# Side-chain replacements in a nanobody against the molybdopterin synthase sulfur carrier subunit

The target was the molybdopterin synthase sulfur carrier subunit from Pseudomonadota.

Target sequence: MIRVLYFAALADQAGRHEEWLTPEPSDTAQQLYERLAQQRGLRLSRRQLRVAINEQFADWSDVLRAGDQVAFLPPMSGG

Starting nanobody, numbered sequentially along the chain: QLQLVESGGGLVQAGGSMRLSCAASGTIADFVVGWHRQAPGKQRELVARIFVRFTKYDDSVKGRFTISRDNTKNTVYLQMNSLKVEDTAVYYCAAIEDILRSRTTEDYAYWGQGTQVTVSS

Modelled complex:
Amino acid sequence: MIRVLYFAALADQAGRHEEWLTPEPSDTAQQLYERLAQQRGLRLSRRQLRVAINEQFADWSDVLRAGDQVAFLPPMSGG
Amino acid sequence: QLQLVESGGGLVQAGGSMRLSCAASGTIADFVVGWHRQAPGKQRELVARIFVRFTKYDDSVKGRFTISRDNTKNTVYLQMNSLKVEDTAVYYCAAIEDILRSRTTEDYAYWGQGTQVTVSS
């Protein structure tokens, strides 16, 4: 299983700050996000986000593994 | 209007350790904060950055340097261990409120004045 963290506008859109799920075989961070965006009604594209895996900034092409923590980080500008 | 002040630099022997501090004039909760350095005759380079608890390090310092933050003090730290002569540089703290544009030194908007780190052999 993996732990997904939603921040800022994504948490509001998803209706939760986190969830636990089973990744598809060979899921990349991109593939997971695209599926979650459809399932949860997330309204930000990947170009508006950064992704982090296990508290380090990652690439969208990085493959997910069981035990990973995946965070989707939208801009948090106040202005 | 965000102001950044570095401290903690100085002279240290190779193999030693040093901790730099970057104090911000206001909240940095929504900022990416990076430590950058400029060695004599070289271009300024991003060494490490932090957003919330998420970090990234240049390969030349990975495993030796640790960036961290104290949200209650609006302060970011750079713990530097196993220092080498090539780590000699002016170290700058910089910040930007845009995680999409934070990967290179040219992306950063707010800058401290720098603190000298000199590593002697």

All structures and binding outcomes described here came from computation rather than experiment.

## Step 1. R53L + L100F

R53L + L100F was expected to weaken binding. In the starting nanobody, Arg53 of CDR2 formed a salt bridge with target Glu55, and Leu100 of CDR3 lay against target Gln48, Leu49 and Arg50. The variant could not be placed reliably, so its contacts were unknown.

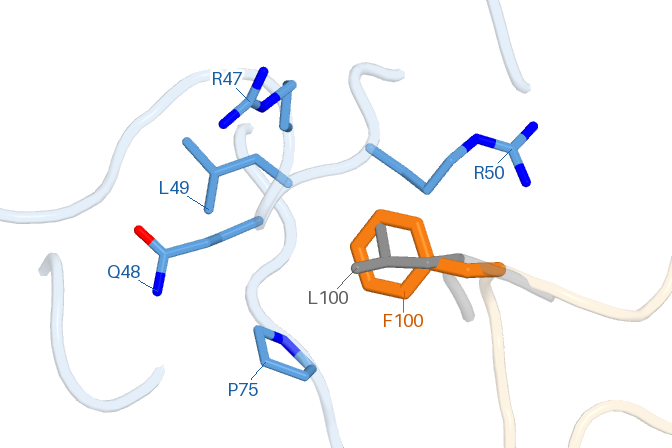
L100F beside target Gln48, Leu49 and Arg50, with the old side chain in gray, the new one in orange and target residues in blue. Dashes in these pictures mark polar contacts in a single prediction; the text follows the consensus of the predictions, so the two can differ.

## Step 2. T55N + L100Y

Relative to the best design so far, T55N + L100Y weakened the predicted association. Binder Thr55 had made backbone-to-backbone hydrogen bonds with target Glu55 and Phe57. No dependable pose emerged, but asparagine may have supported this pairing less well than β-branched threonine, or tyrosine may have been too bulky for the leucine site.

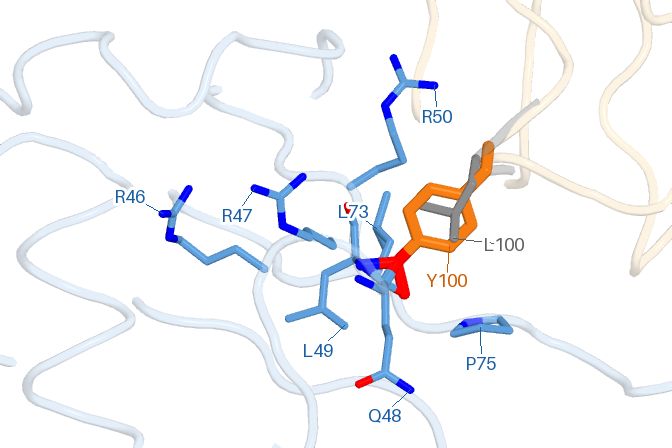
L100Y near target Gln48, Leu49, Arg50 and Leu73.

## Step 3. R53A + S102T

The R53A + S102T replacements reduced predicted affinity. Alanine removed most of the side chain that had met target Glu55, whereas binder Ser102 had only grazed target Arg50. With the variant's placement uncertain, neither change could be singled out.

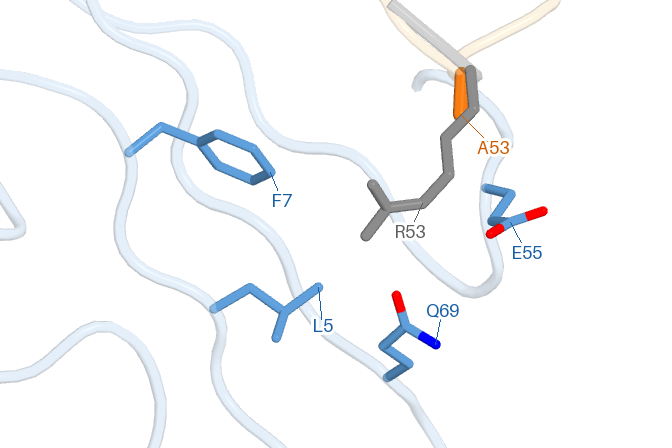
R53A laid onto the earlier design's pose, near target Phe7 and Glu55.

## Step 4. R53K + S102D

Modelled binding worsened with R53K + S102D. Lysine preserved the positive charge that had paired with target Glu55, and aspartate could in principle have attracted target Arg50. Plausible charge pairing was nevertheless not enough to yield a well-defined complex.

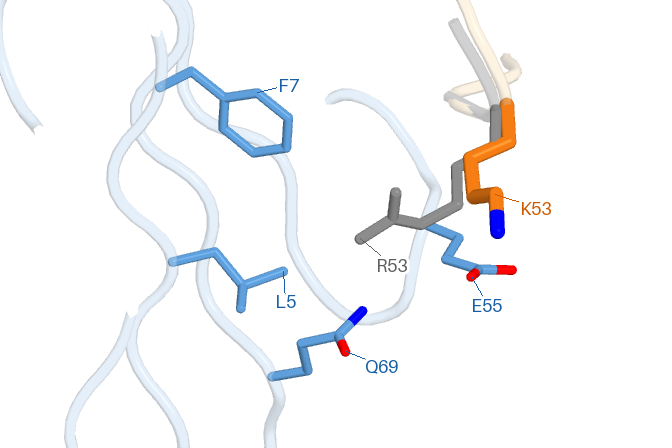
R53K with target Leu5, Phe7, Glu55 and Gln69.

## Step 5. R49T + I99V + L100H + S102D

With R49T + I99V + L100H + S102D, affinity was predicted to decrease. Binder Ile99 had touched target Arg50 and Leu73, and its backbone had hydrogen-bonded to that arginine. Altering the binder's hydrophobic Ile99 and Leu100 may have outweighed any benefit of removing its Arg49 charge near target Arg50, although the new contacts were unresolved.

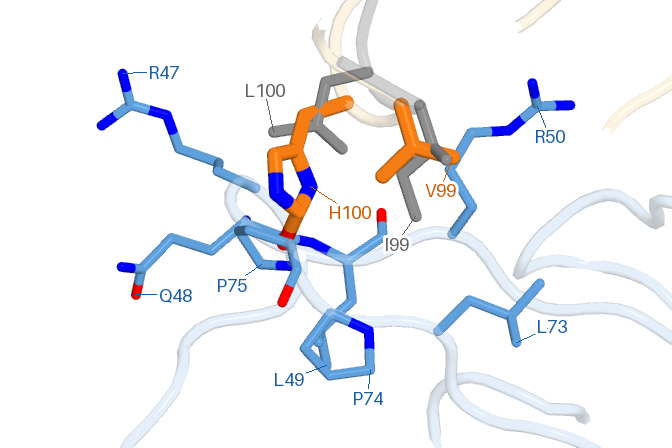
L100H and I99V near target Gln48, Leu49, Arg50 and Leu73.

## Step 6. F54L + R103G

F54L + R103G was expected to weaken binding greatly. Binder Phe54 had nestled among target Phe7, Ala52, Glu55, Phe57, Ala71 and Leu73, while binder Arg103 had held a like charge near target Arg50. No reliable pose was found, but poorer filling of the largely hydrophobic site by leucine seemed the likelier cause.

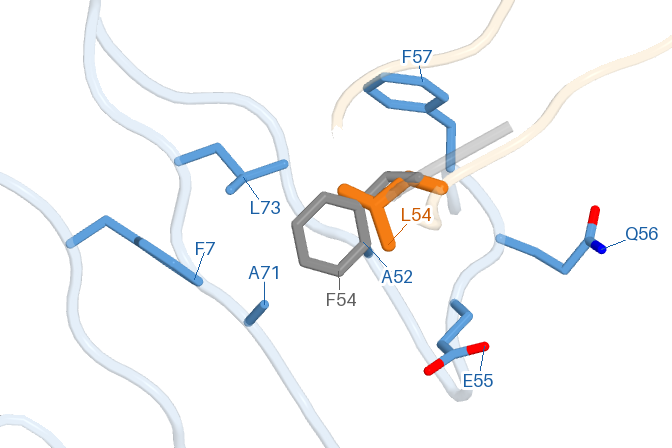
F54L among target Phe7, Ala52, Phe57, Ala71 and Leu73.

## Step 7. F51L + F54L

Compared with the best design so far, F51L + F54L weakened the computed association. Binder Phe51 had rested on target Phe57 and Met76, so both replaced rings had shared target Phe57. The variant's orientation was uncertain, but the result suggested that hydrophobicity alone could not stand in for the size and shape of this aromatic pair.

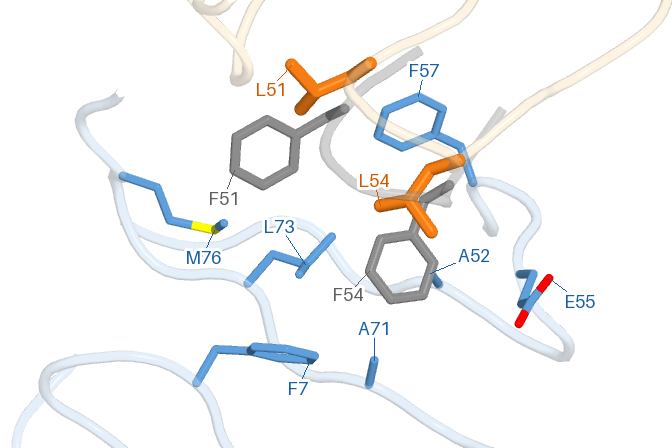
F54L and F51L with target Phe7, Phe57, Leu73 and Met76.

## Step 8. D30Y + F54H + E97S + I99D

The D30Y + F54H + E97S + I99D replacements lowered predicted affinity. Binder Asp30, in CDR1, had brushed target Met76, and binder Glu97 had contacted target Ser77. The other replacements put polar or charged groups where binder Phe54 and Ile99 had met target Leu73. Burying such groups was plausibly costly, though no trustworthy structure was available to show it.

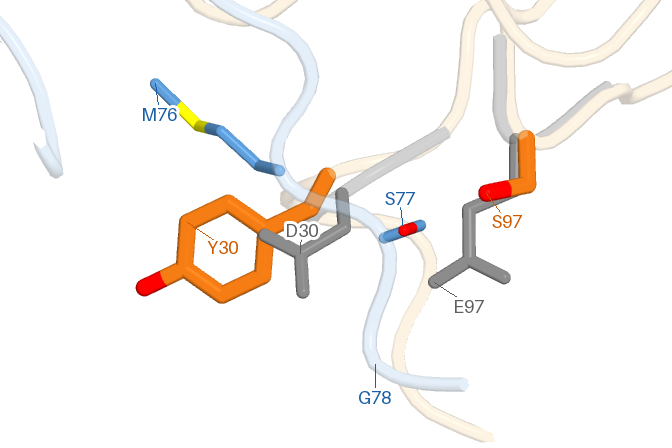
D30Y and E97S laid onto the earlier design's pose, beside target Met76, Ser77 and Gly78.

## Step 9. R53Q + R101S

Computed binding worsened with R53Q + R101S. Neutral glutamine could not retain the salt bridge to target Glu55, and binder Arg101 had made no lasting target contact. The variant lacked a clear binding mode, leaving the cause open.

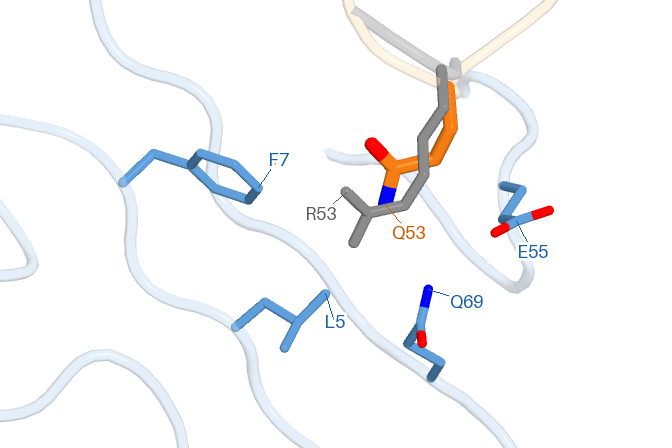
R53Q beside target Phe7 and Glu55.

## Step 10. V52I + R53Q + I96T + R101S

With V52I + R53Q + I96T + R101S, affinity was predicted to stay about the same. Binder Ile52 reached target Phe7, where valine had made no stable contact, and binder Gln53 still lay against target Glu55. Binder positions 96 and 101 engaged the target neither before nor after. Comparison with step 9 suggested that V52I + I96T offset the loss, perhaps through the added packing. The starting design was retained.

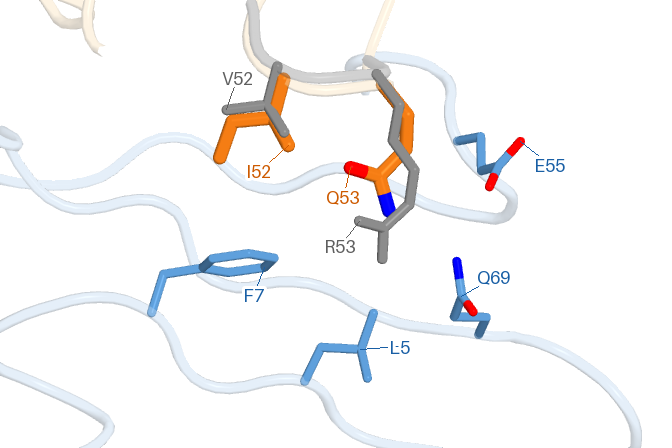
R53Q and V52I with target Leu5, Phe7 and Glu55.

## Step 11. R53Q + K56A

R53Q + K56A was expected to strengthen binding. Binder Gln53 touched target Glu55 without a salt bridge, showing that the bridge was dispensable here, and binder Ala56 kept the contact that lysine had made with target Phe57. Since earlier R53Q variants had brought no gain, a small, uncharged residue beside that ring may have helped, but K56A was not tested alone. Both replacements were carried forward.

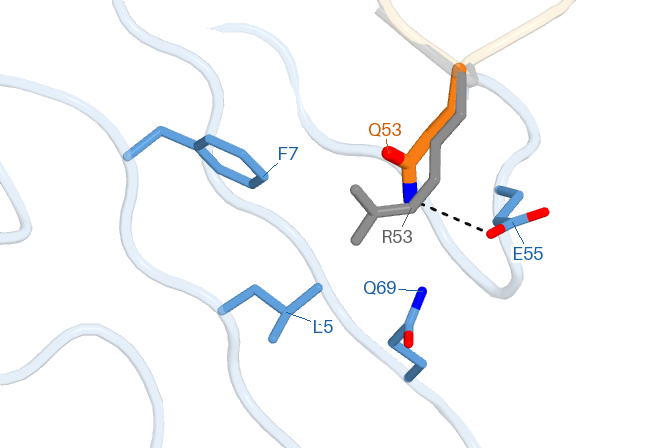
R53Q near target Phe7, Glu55 and Gln69.

## Step 12. R49S + I99V

Relative to the best design so far, R49S + I99V left the predicted association essentially unaltered. Binder position 49 lost a marginal contact with target Phe57, and binder Val99 retained target Arg50 and Phe57 but no longer reached Leu73. Binder Glu97 and Leu100 also lost their packing against target Ser77 and Arg50, respectively. A new hydrogen bond from binder Ser102 to target Arg50 may have compensated. The pair was not adopted.

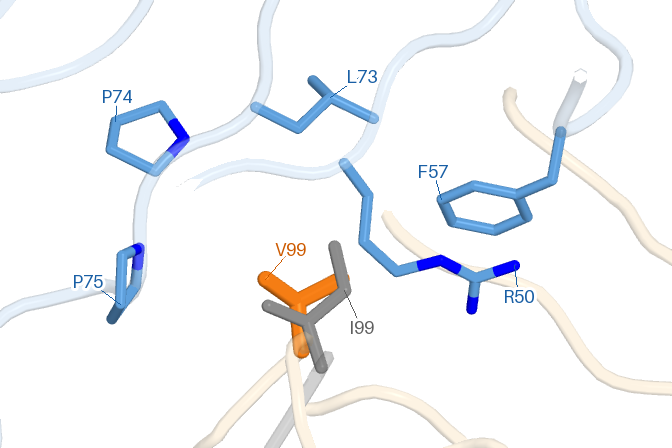
I99V beside target Arg50, Phe57 and Leu73.

## Step 13. F54Y + L100Y

The F54Y + L100Y replacements sharply reduced predicted affinity. The first added a hydroxyl to the ring that had occupied the mostly nonpolar site around target Ala52, Ala71 and Leu73, where it may have lacked room or a partner. However, the complex was poorly defined, and L100Y had also accompanied the loss in step 2.

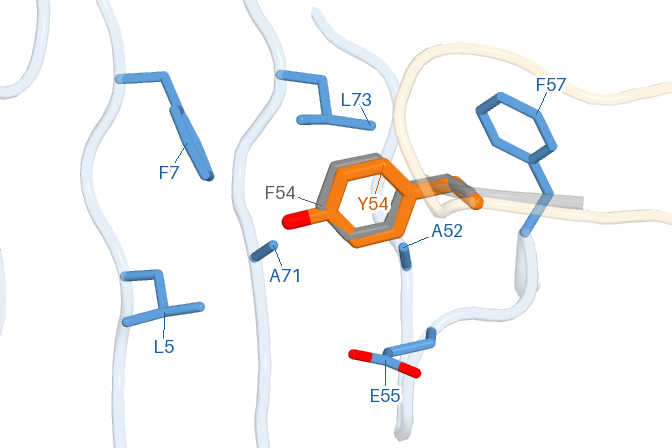
F54Y among target Phe7, Ala52, Phe57, Ala71 and Leu73.

## Step 14. D30L + F51S

Modelled binding worsened greatly with D30L + F51S. In the best design so far, binder Asp30 contacted target Met76, and binder Phe51 covered target Phe57, Leu73 and Met76. Small, polar serine probably could not cover this hydrophobic surface, although the variant could not be positioned with confidence and D30L may have contributed.

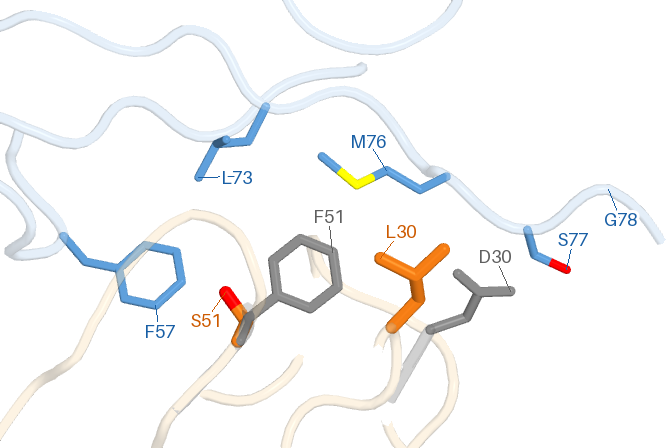
D30L and F51S laid onto the earlier design's pose, near target Phe57, Leu73 and Met76.

## Step 15. F54N + R103E

With F54N + R103E, affinity was predicted to fall steeply. Reversing the charge of binder Arg103 might have suited nearby target Arg50, but asparagine removed the ring that had met target Phe7, Phe57 and Leu73. No credible pose resulted, and loss of that packing was again the more plausible explanation.

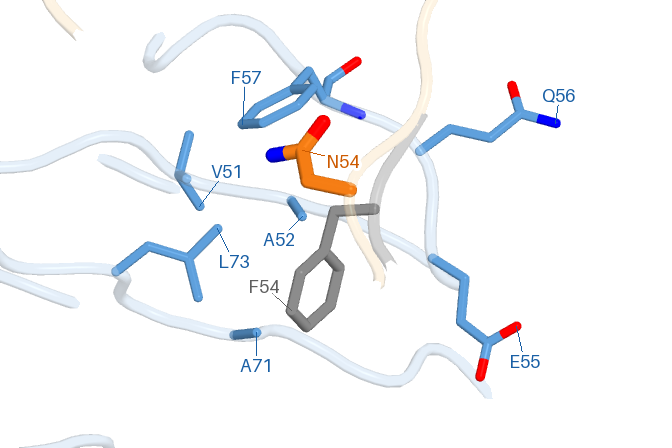
F54N laid onto the earlier design's pose, among target Ala52, Phe57, Ala71 and Leu73.

## Step 16. D30E + F54M + A56G + I99V

D30E + F54M + A56G + I99V was expected to weaken binding. Binder Glu30 still met target Met76, and binder Met54 reached the same residues as phenylalanine had. Binder Gly56 only skimmed target Phe57, against which binder Arg49 now rested, and binder Val99 lost target Leu73. Because I99V had been tolerated in step 12, the flexible methionine or the missing alanine methyl group seemed more likely to be responsible.

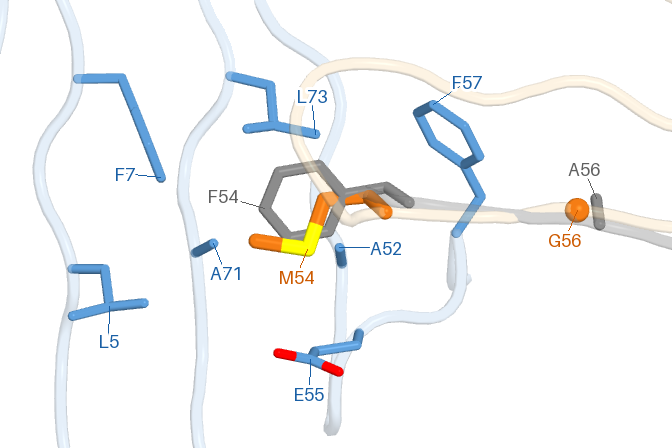
F54M and A56G with target Phe7, Glu55, Phe57 and Leu73.

## Step 17. V52K + I96T

Compared with the best design so far, V52K + I96T greatly strengthened the computed association. Binder Val52 had scarcely reached target Met76, whereas lysine lay against both target Phe7 and Met76, suggesting that its long aliphatic stem supplied useful packing. Binder Glu97 lost its contact with target Ser77. Binder position 96 still made no persistent target contact, though an indirect contribution could not be excluded. Both replacements were carried forward.

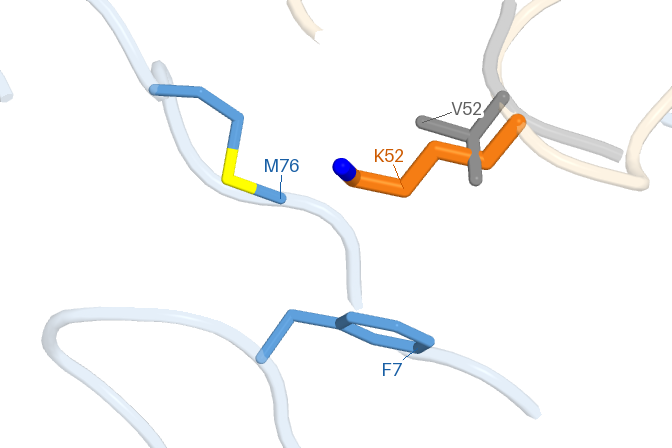
V52K beside target Phe7 and Met76.

## Step 18. R101A + S102E + T104A + A109D

The R101A + S102E + T104A + A109D replacements enhanced predicted affinity. None of these CDR3 positions had consistently touched the target in the best design so far. Afterwards only binder Glu102 did, packing against target Arg50 and forming a salt bridge with it. Binder Arg103 no longer sat close to that arginine, and binder Ile99 exchanged target Phe57 for Pro75.

Better charge complementarity was a plausible explanation. Glutamate reaches farther than the aspartate of steps 4 and 5, although neither was tested alone. All four replacements were kept.

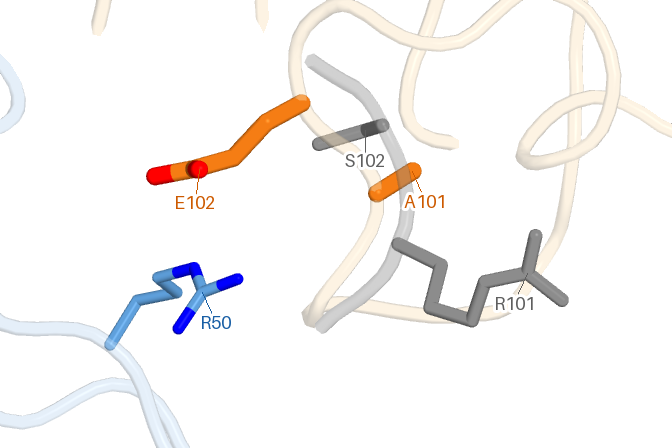
S102E and R101A with target Arg50.

## Final design

The best design overall came from step 18 and was predicted to bind far better than the start. It carried V52K + R53Q + K56A + I96T + R101A + S102E + T104A + A109D.

Final sequence: QLQLVESGGGLVQAGGSMRLSCAASGTIADFVVGWHRQAPGKQRELVARIFKQFTAYDDSVKGRFTISRDNTKNTVYLQMNSLKVEDTAVYYCAATEDILAERATEDYDYWGQGTQVTVSS

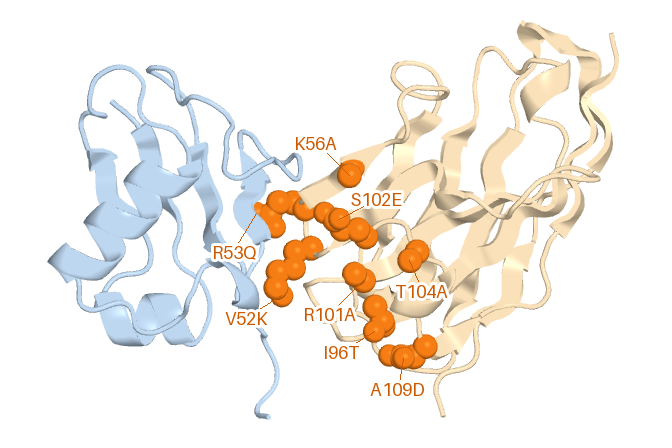
The final complex, with the target in pale blue, the binder in pale orange and side chains that differ from the start as orange spheres.

## What the predictions favored

The confidently modelled final interface centered on CDR2. The predictions favored phenylalanine at binder position 54, in the site lined by target Phe7, Ala52, Phe57, Ala71 and Leu73, and at binder position 51, over target Phe57, Leu73 and Met76. Binder Thr55 maintained backbone pairing with target Glu55 and Phe57. Around this core, the favored combinations gave the binder a long Lys52 against target Met76, a neutral Gln53 against target Glu55 and a small Ala56 against target Phe57.

In CDR3, the predictions favored aliphatic Ile99 and Leu100 around target Arg50, together with an acidic Glu102 long enough to pair with it.

They disfavored variants that replaced either CDR2 phenylalanine, put a ring at binder position 100, or put aspartate at binder position 99. Because every step combined replacements, these preferences for individual positions remained inferences.